# Minibinder mutations at a mixed polar and hydrophobic site on YdaF

The site on YdaF, a putative ribosomal N-acetyltransferase from Virgibacillus, intersperses aromatic and aliphatic side chains with acids and arginines. A binder must cover the hydrophobic surface without stranding the neighbouring charges away from water. All structures and binding effects described here were computed, not measured.

Target sequence: MNYQEFEMKQPILHTPRLKLRKITLADLPAMFAYTSLDEVTKYLPFDTHKRVEDTKLFIDYVLDQYTNCRLAPWAIELQSTNTFLGTIEYVFWEQENNTAEIAFVLSNHYWGRGIITEAAREVIRFGFEEMDLERVQARCFNANIASQRVLTKNGFQFEGTLRKRLFSKGKQQDIRVYSLLRQEYSM

Starting 65-residue minibinder: SKKSVWKESKKKMLKYYEEHKDEDNFSFDKEALKKKGVNSFILSYLLGKYAMFNDEYLAKFLKQK

The starting design laid helices 1 and 3 against the target's Leu57, Phe58 and Tyr61, while a loop and helix 4 reached target Phe92, Glu94 and Arg139. Each trial mutated the incumbent, meaning the best binder so far, and was compared with it. Mutations were carried forward only where stated.

## 1. Y45K and F53W

With Y45K and F53W together, predicted affinity fell sharply. Binder Tyr45, in helix 3, had packed against target Phe58 and Tyr61, and loop residue Phe53 against target Phe92. The mutant could not be docked reliably. Replacing an aromatic ring with a charge was a plausible cause, but the two mutations could not be separated.

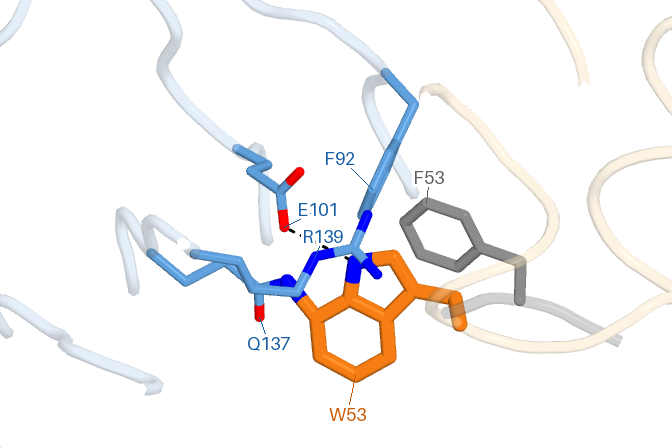
F53W near target Phe92, Glu101, Gln137 and Arg139, with the old side chain gray, the new one orange and target residues blue. These views use one predicted model apiece and draw its polar contacts as dashes; the text follows the consensus of the predictions, so the two can differ.

## 2. K49R

K49R, in helix 3, left predicted affinity essentially unchanged. Like lysine, arginine hydrogen-bonded to target Tyr61 and lay against Val91. It added a salt bridge to target Glu89 and a hydrogen bond to the Val91 backbone, whose value may have been offset by the cost of shedding water.

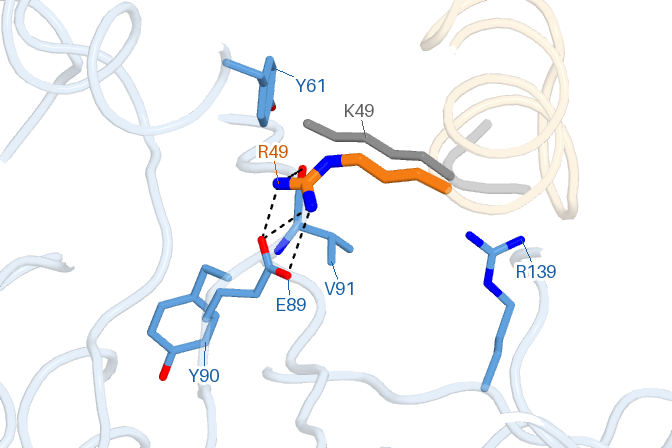
K49R with target Tyr61, Glu89, Tyr90, Val91 and Arg139.

## 3. W6L

The W6L mutant was predicted to bind worse. In helix 1, tryptophan had packed on target Tyr61 and hydrogen-bonded to the Leu57 backbone. Leucine touched target Tyr61 and Asp64 but had no side-chain donor. Binder Phe41 and Ser44 also lost contacts, suggesting that the indole helped seat helix 3.

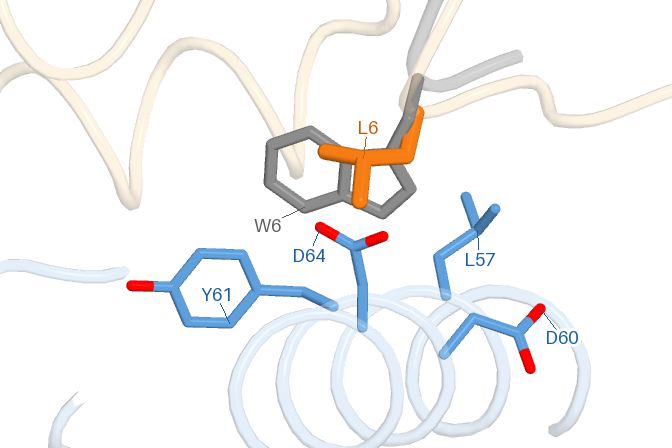
W6L with target Leu57, Asp60, Tyr61 and Asp64.

## 4. A51D and F53W

Combining the loop mutations A51D and F53W lowered predicted affinity. Asp51 kept alanine's backbone hydrogen bond to target Arg165 and formed a salt bridge with Arg139, but gave up the packing on Leu166. Trp53 rested on target Leu162 instead of Phe92. Either loss could have outweighed the new charge pair.

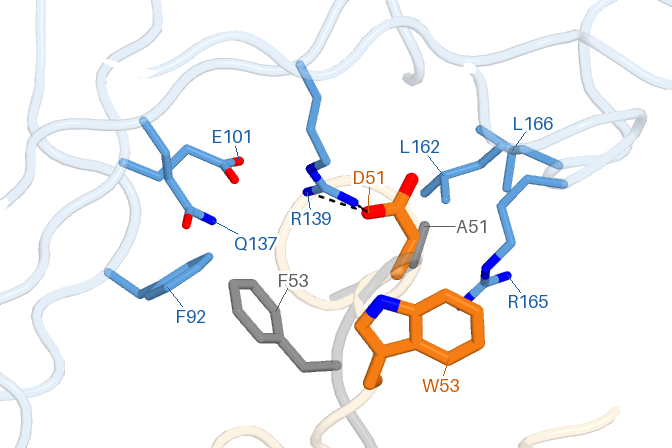
F53W and A51D with target Phe92, Glu101, Gln137, Arg139, Leu162, Arg165 and Leu166.

## 5. Y57R

Predicted affinity rose with Y57R, in helix 4. Tyrosine had leaned on target Phe92 and hydrogen-bonded to Glu94, whereas arginine formed a salt bridge with Glu94. Matching the acid's charge was apparently worth more than the ring contact, perhaps because binder Phe53 still covered Phe92. This mutant became the incumbent.

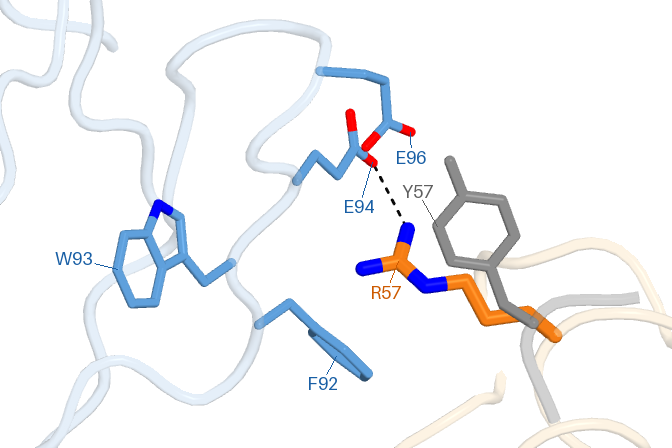
Y57R with target Phe92, Trp93, Glu94 and Glu96.

## 6. G48F and A51Y

G48F and A51Y jointly caused a large fall in predicted affinity. Gly48, in helix 3, had only grazed target Pro45, and phenylalanine now packed against it. Loop residue Tyr51 made fuller contact than alanine, engaging target Arg139, Arg165 and Leu166. However, binder Ser44 lost its hydrogen bond to target Asp47, and Phe41 and Met52 also lost contacts. The added bulk may have disturbed the existing fit.

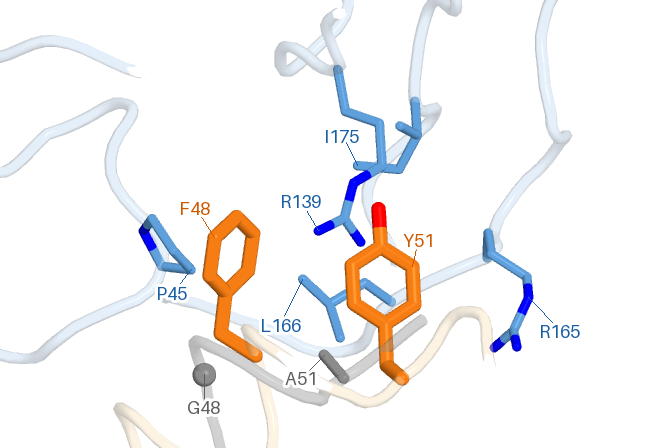
A51Y and G48F with target Pro45, Arg139, Arg165, Leu166 and Ile175.

## 7. F41Y

F41Y was predicted to weaken binding. In helix 3, phenylalanine had nestled among target His49, Asp54, Leu57 and Phe58. Tyrosine exchanged the Asp54 contact for one with Phe46 and formed no hydrogen bond, suggesting that its hydroxyl was poorly accommodated.

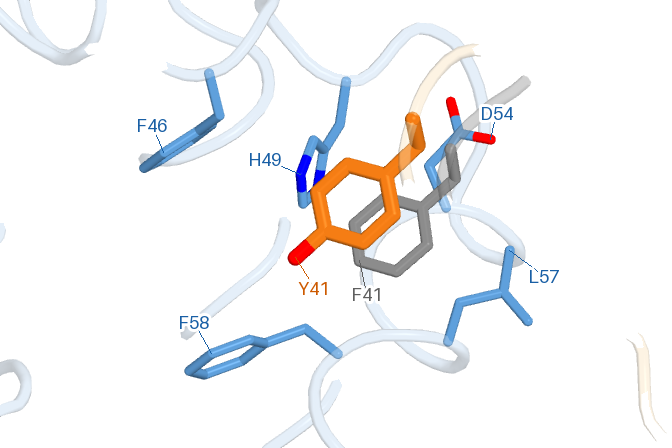
F41Y with target Phe46, His49, Asp54, Leu57 and Phe58.

## 8. G48L

Predicted affinity dropped steeply with G48L alone. Leucine pressed on target Pro45, and the binder shifted. Binder Tyr45 and Arg57 found new acidic partners, but Trp6 and Phe41 lost contacts with target Leu57, and Ser44 its hydrogen bond to Asp47. Consistent with trial 6, glycine seemed to permit a close approach that bulky residues obstructed.

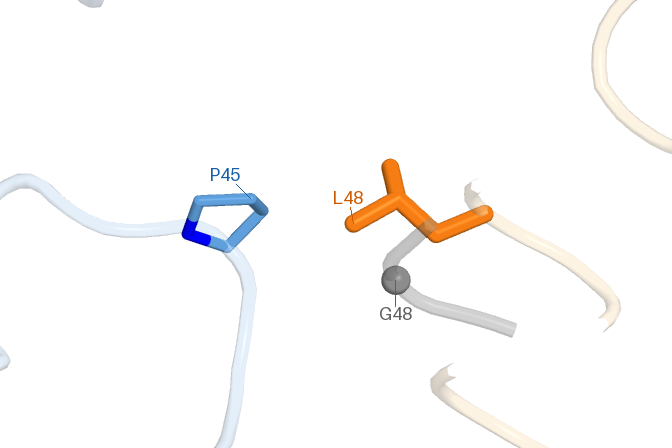
G48L with target Pro45.

## 9. Y45V

The Y45V design was predicted to bind much worse, and no dependable bound arrangement emerged. Valine is hydrophobic but short, and probably could not replace the ring that had spanned target Phe58 and Tyr61. Its branching also suits a helix poorly. Neither replacement tried here was aromatic, and both designs fared badly.

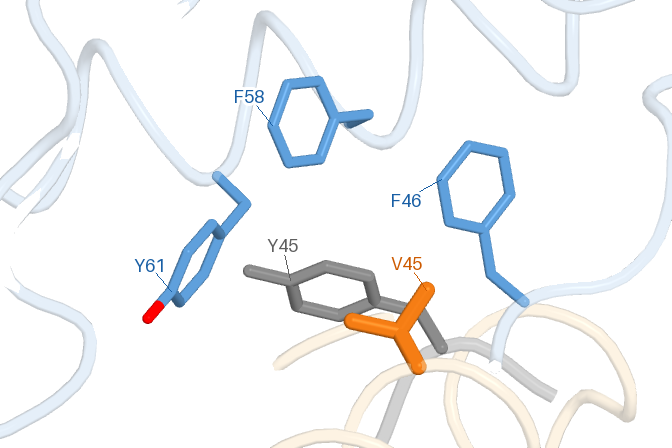
Y45V with target Phe46, Phe58 and Tyr61.

## 10. F41Y and M52Y

Predicted affinity fell when F41Y was paired with M52Y. Tyr41 lay against target Asp47, His49 and Asp54, having left Leu57 and Phe58. In the loop, Tyr52 retained methionine's contacts with target Arg139 and Ile175 but not Arg165. Since F41Y alone had been unfavorable, the result said little about M52Y.

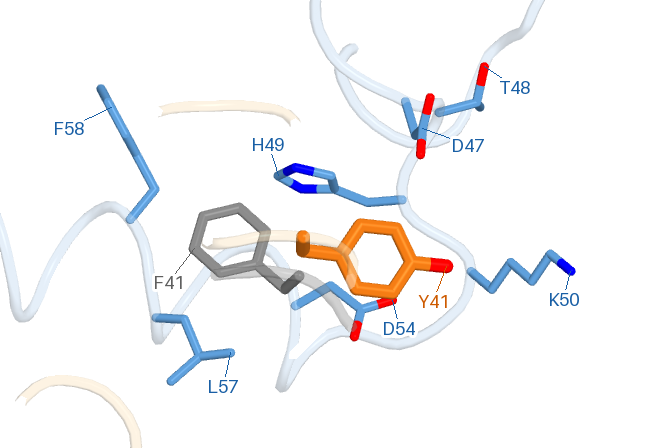
F41Y with target Asp47, Thr48, His49, Lys50, Asp54, Leu57 and Phe58.

## 11. F53P

F53P lowered predicted affinity greatly. Proline made a backbone hydrogen bond to target Arg165, but the packing on Phe92 disappeared. Binder Lys49 gained polar contacts, while Phe41 came away from target Leu57. Losing the aromatic ring and constraining the loop backbone could both have contributed.

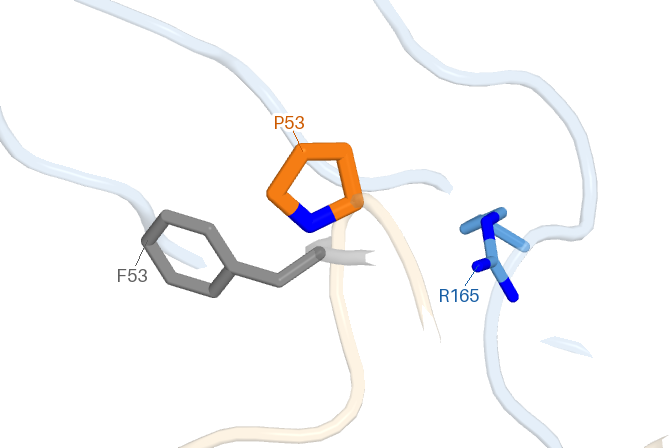
F53P with target Arg165, the old binder superimposed on the new pose.

## 12. K30N

With K30N, in helix 2, the binder was predicted to bind far worse. Lysine had only brushed target Asp47 in the incumbent, and asparagine made no persistent target contact. So small a contact change did not explain the loss, although Lys30 had formed a salt bridge with Asp47 in the starting design, so its charge may have mattered.

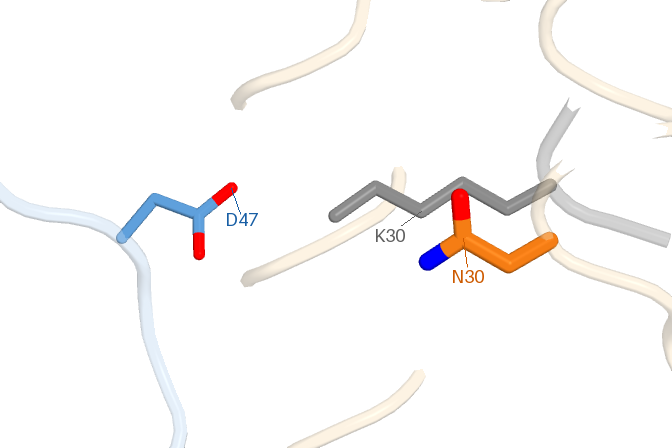
K30N with target Asp47.

## 13. Y50F

Y50F, in helix 3, reduced predicted affinity. Both rings packed on target Phe92, so the direct contacts gave no explanation. Elsewhere, binder Lys49 switched its hydrogen bond from target Tyr61 to the Val91 backbone, and binder Gln64 left target Arg70. The hydroxyl may have acted indirectly.

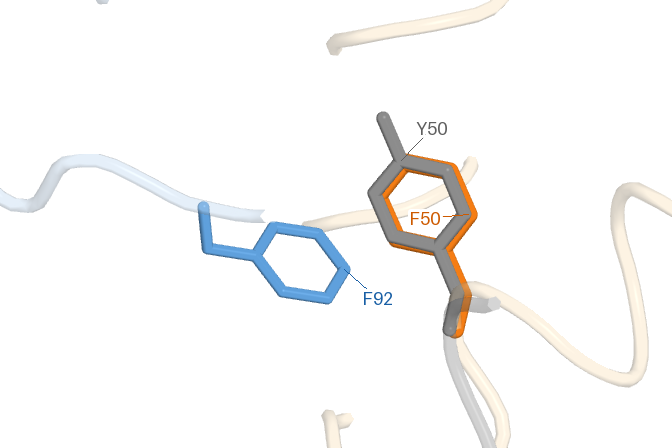
Y50F with target Phe92.

## 14. F53T and K65E

The combination of F53T and K65E was predicted to bind worse. Threonine still touched target Phe92, though with a smaller side chain. At the binder's C terminus, Lys65 had made a backbone hydrogen bond to target Arg70, which glutamate scarcely reached despite its complementary charge. Either change could have been responsible.

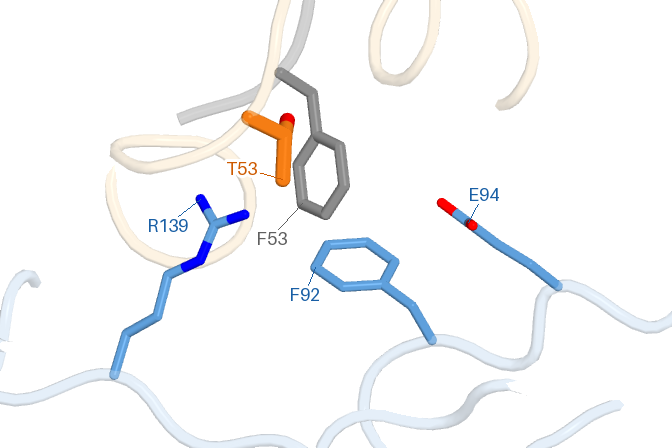
F53T with target Phe92, Glu94 and Arg139.

## 15. K30A and F53M

A large decline in predicted affinity followed K30A and F53M. Alanine lost the marginal contact with target Asp47, while methionine preserved packing on Phe92. Binder Ala51 gained a backbone hydrogen bond to target Arg165, and Met52 stopped packing on that arginine. The outcome echoed the removal of lysine in trial 12, but F53M may have contributed.

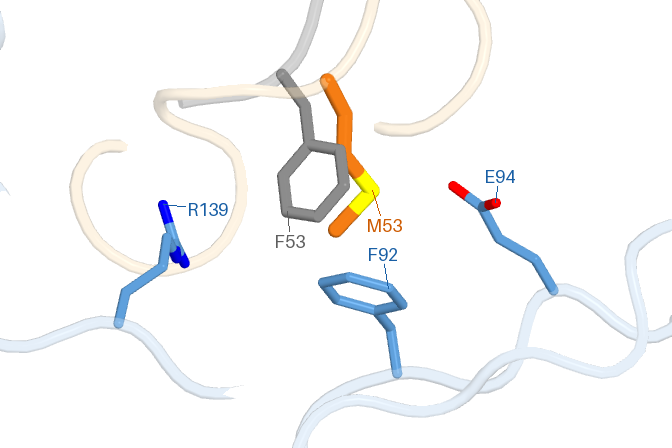
F53M with target Phe92, Glu94 and Arg139.

## 16. S44L

S44L cut predicted affinity severely and left the binder's placement uncertain. Serine, in helix 3, had hydrogen-bonded to target Asp47. Leucine could not supply that bond and probably crowded the carboxylate with nonpolar bulk.

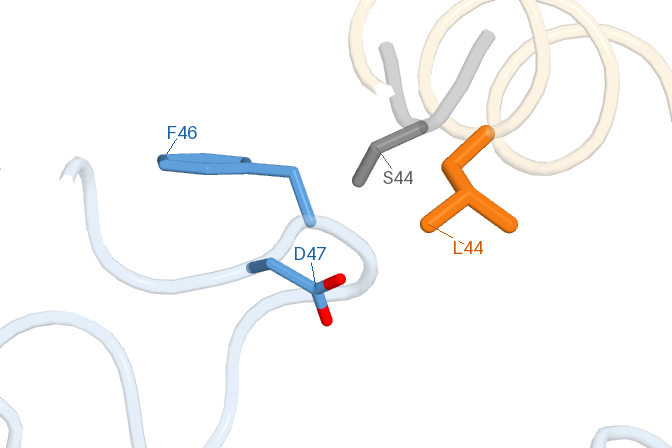
S44L with target Phe46 and Asp47.

## 17. K2T and M52Y

The design carrying K2T and M52Y was predicted to bind better. Lys2, in helix 1, had made no lasting target contact, whereas threonine packed against target Lys56, Leu57 and Asp60 and hydrogen-bonded to Asp60. Tyr52 kept methionine's partners, target Arg139, Arg165 and Ile175, and its ring was chemically suited to lying against arginine. Neither mutation was tested alone, so the credit could not be divided. Both entered the new incumbent.

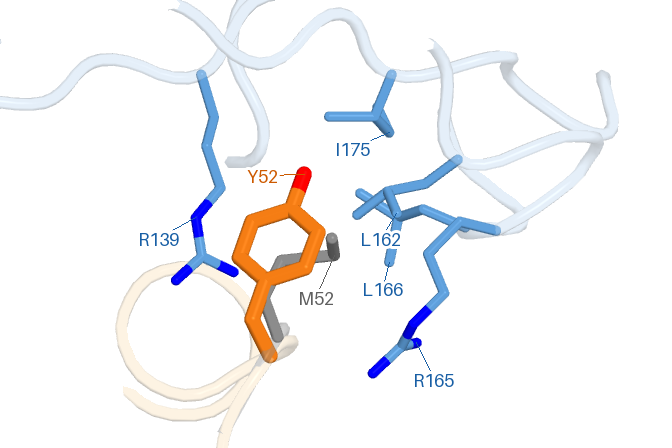
M52Y with target Arg139, Leu162, Arg165, Leu166 and Ile175.

## 18. F41Y

On this incumbent, F41Y made predicted affinity fall sharply. Tyrosine hydrogen-bonded to target Asp54 and touched Asp47, but abandoned Leu57 and Phe58. Binder Ser44 lost its hydrogen bond to target Asp47, and Lys49 and Tyr50 lifted off target Phe92. Every Tyr41 variant had altered the ring's packing, suggesting that the hydroxyl disrupted the fit even when it found a partner.

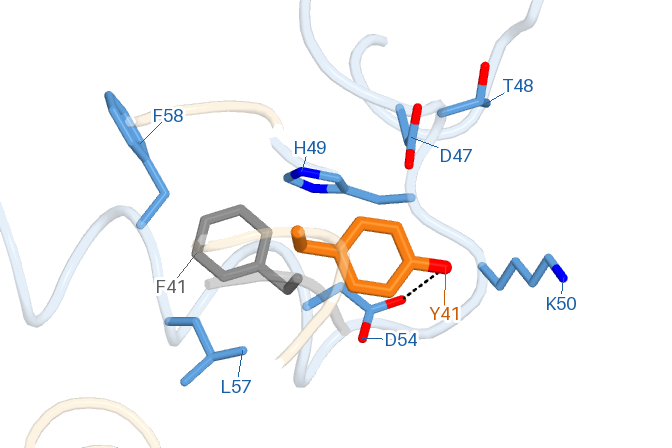
F41Y with target Asp47, Thr48, His49, Lys50, Asp54, Leu57 and Phe58.

## The best design

The best design came from trial 17 and carried K2T, M52Y and Y57R. It was predicted to bind far better than the starting design, with a confidently modelled interface.

Final sequence: STKSVWKESKKKMLKYYEEHKDEDNFSFDKEALKKKGVNSFILSYLLGKYAYFNDERLAKFLKQK

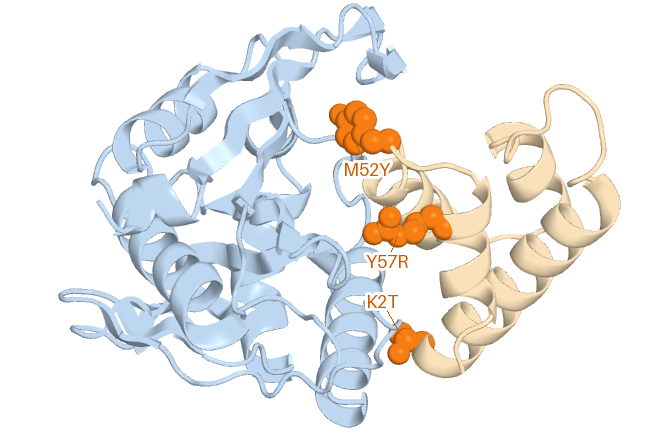
The whole final complex, with the target pale blue, the binder pale orange and side chains that differ from the start as orange spheres.

## What the predictions favor

The predictions favored aromatic binder residues against the target's Leu57, Phe58 and Tyr61: tryptophan at position 6, phenylalanine at 41 and tyrosine at 45. Over target Phe92, they favored keeping Tyr50 and Phe53, although proline was the only replacement at 53 tested alone.

The target's acids were best met by polar or positive binder residues: Ser44 and Lys30 near Asp47, and Arg57 opposite Glu94. Lysine and arginine served about equally at binder position 49. Thr2, beside target Asp60, and Tyr52, against the target's arginines and Ile175, were supported only as a pair.

The changes to avoid were bulk at binder positions 44 and 48, a hydroxyl at 41, loss of the lysine at 30, and removal of the rings at 6, 45 or 53. New contacts generally did not raise predicted affinity when they displaced this core.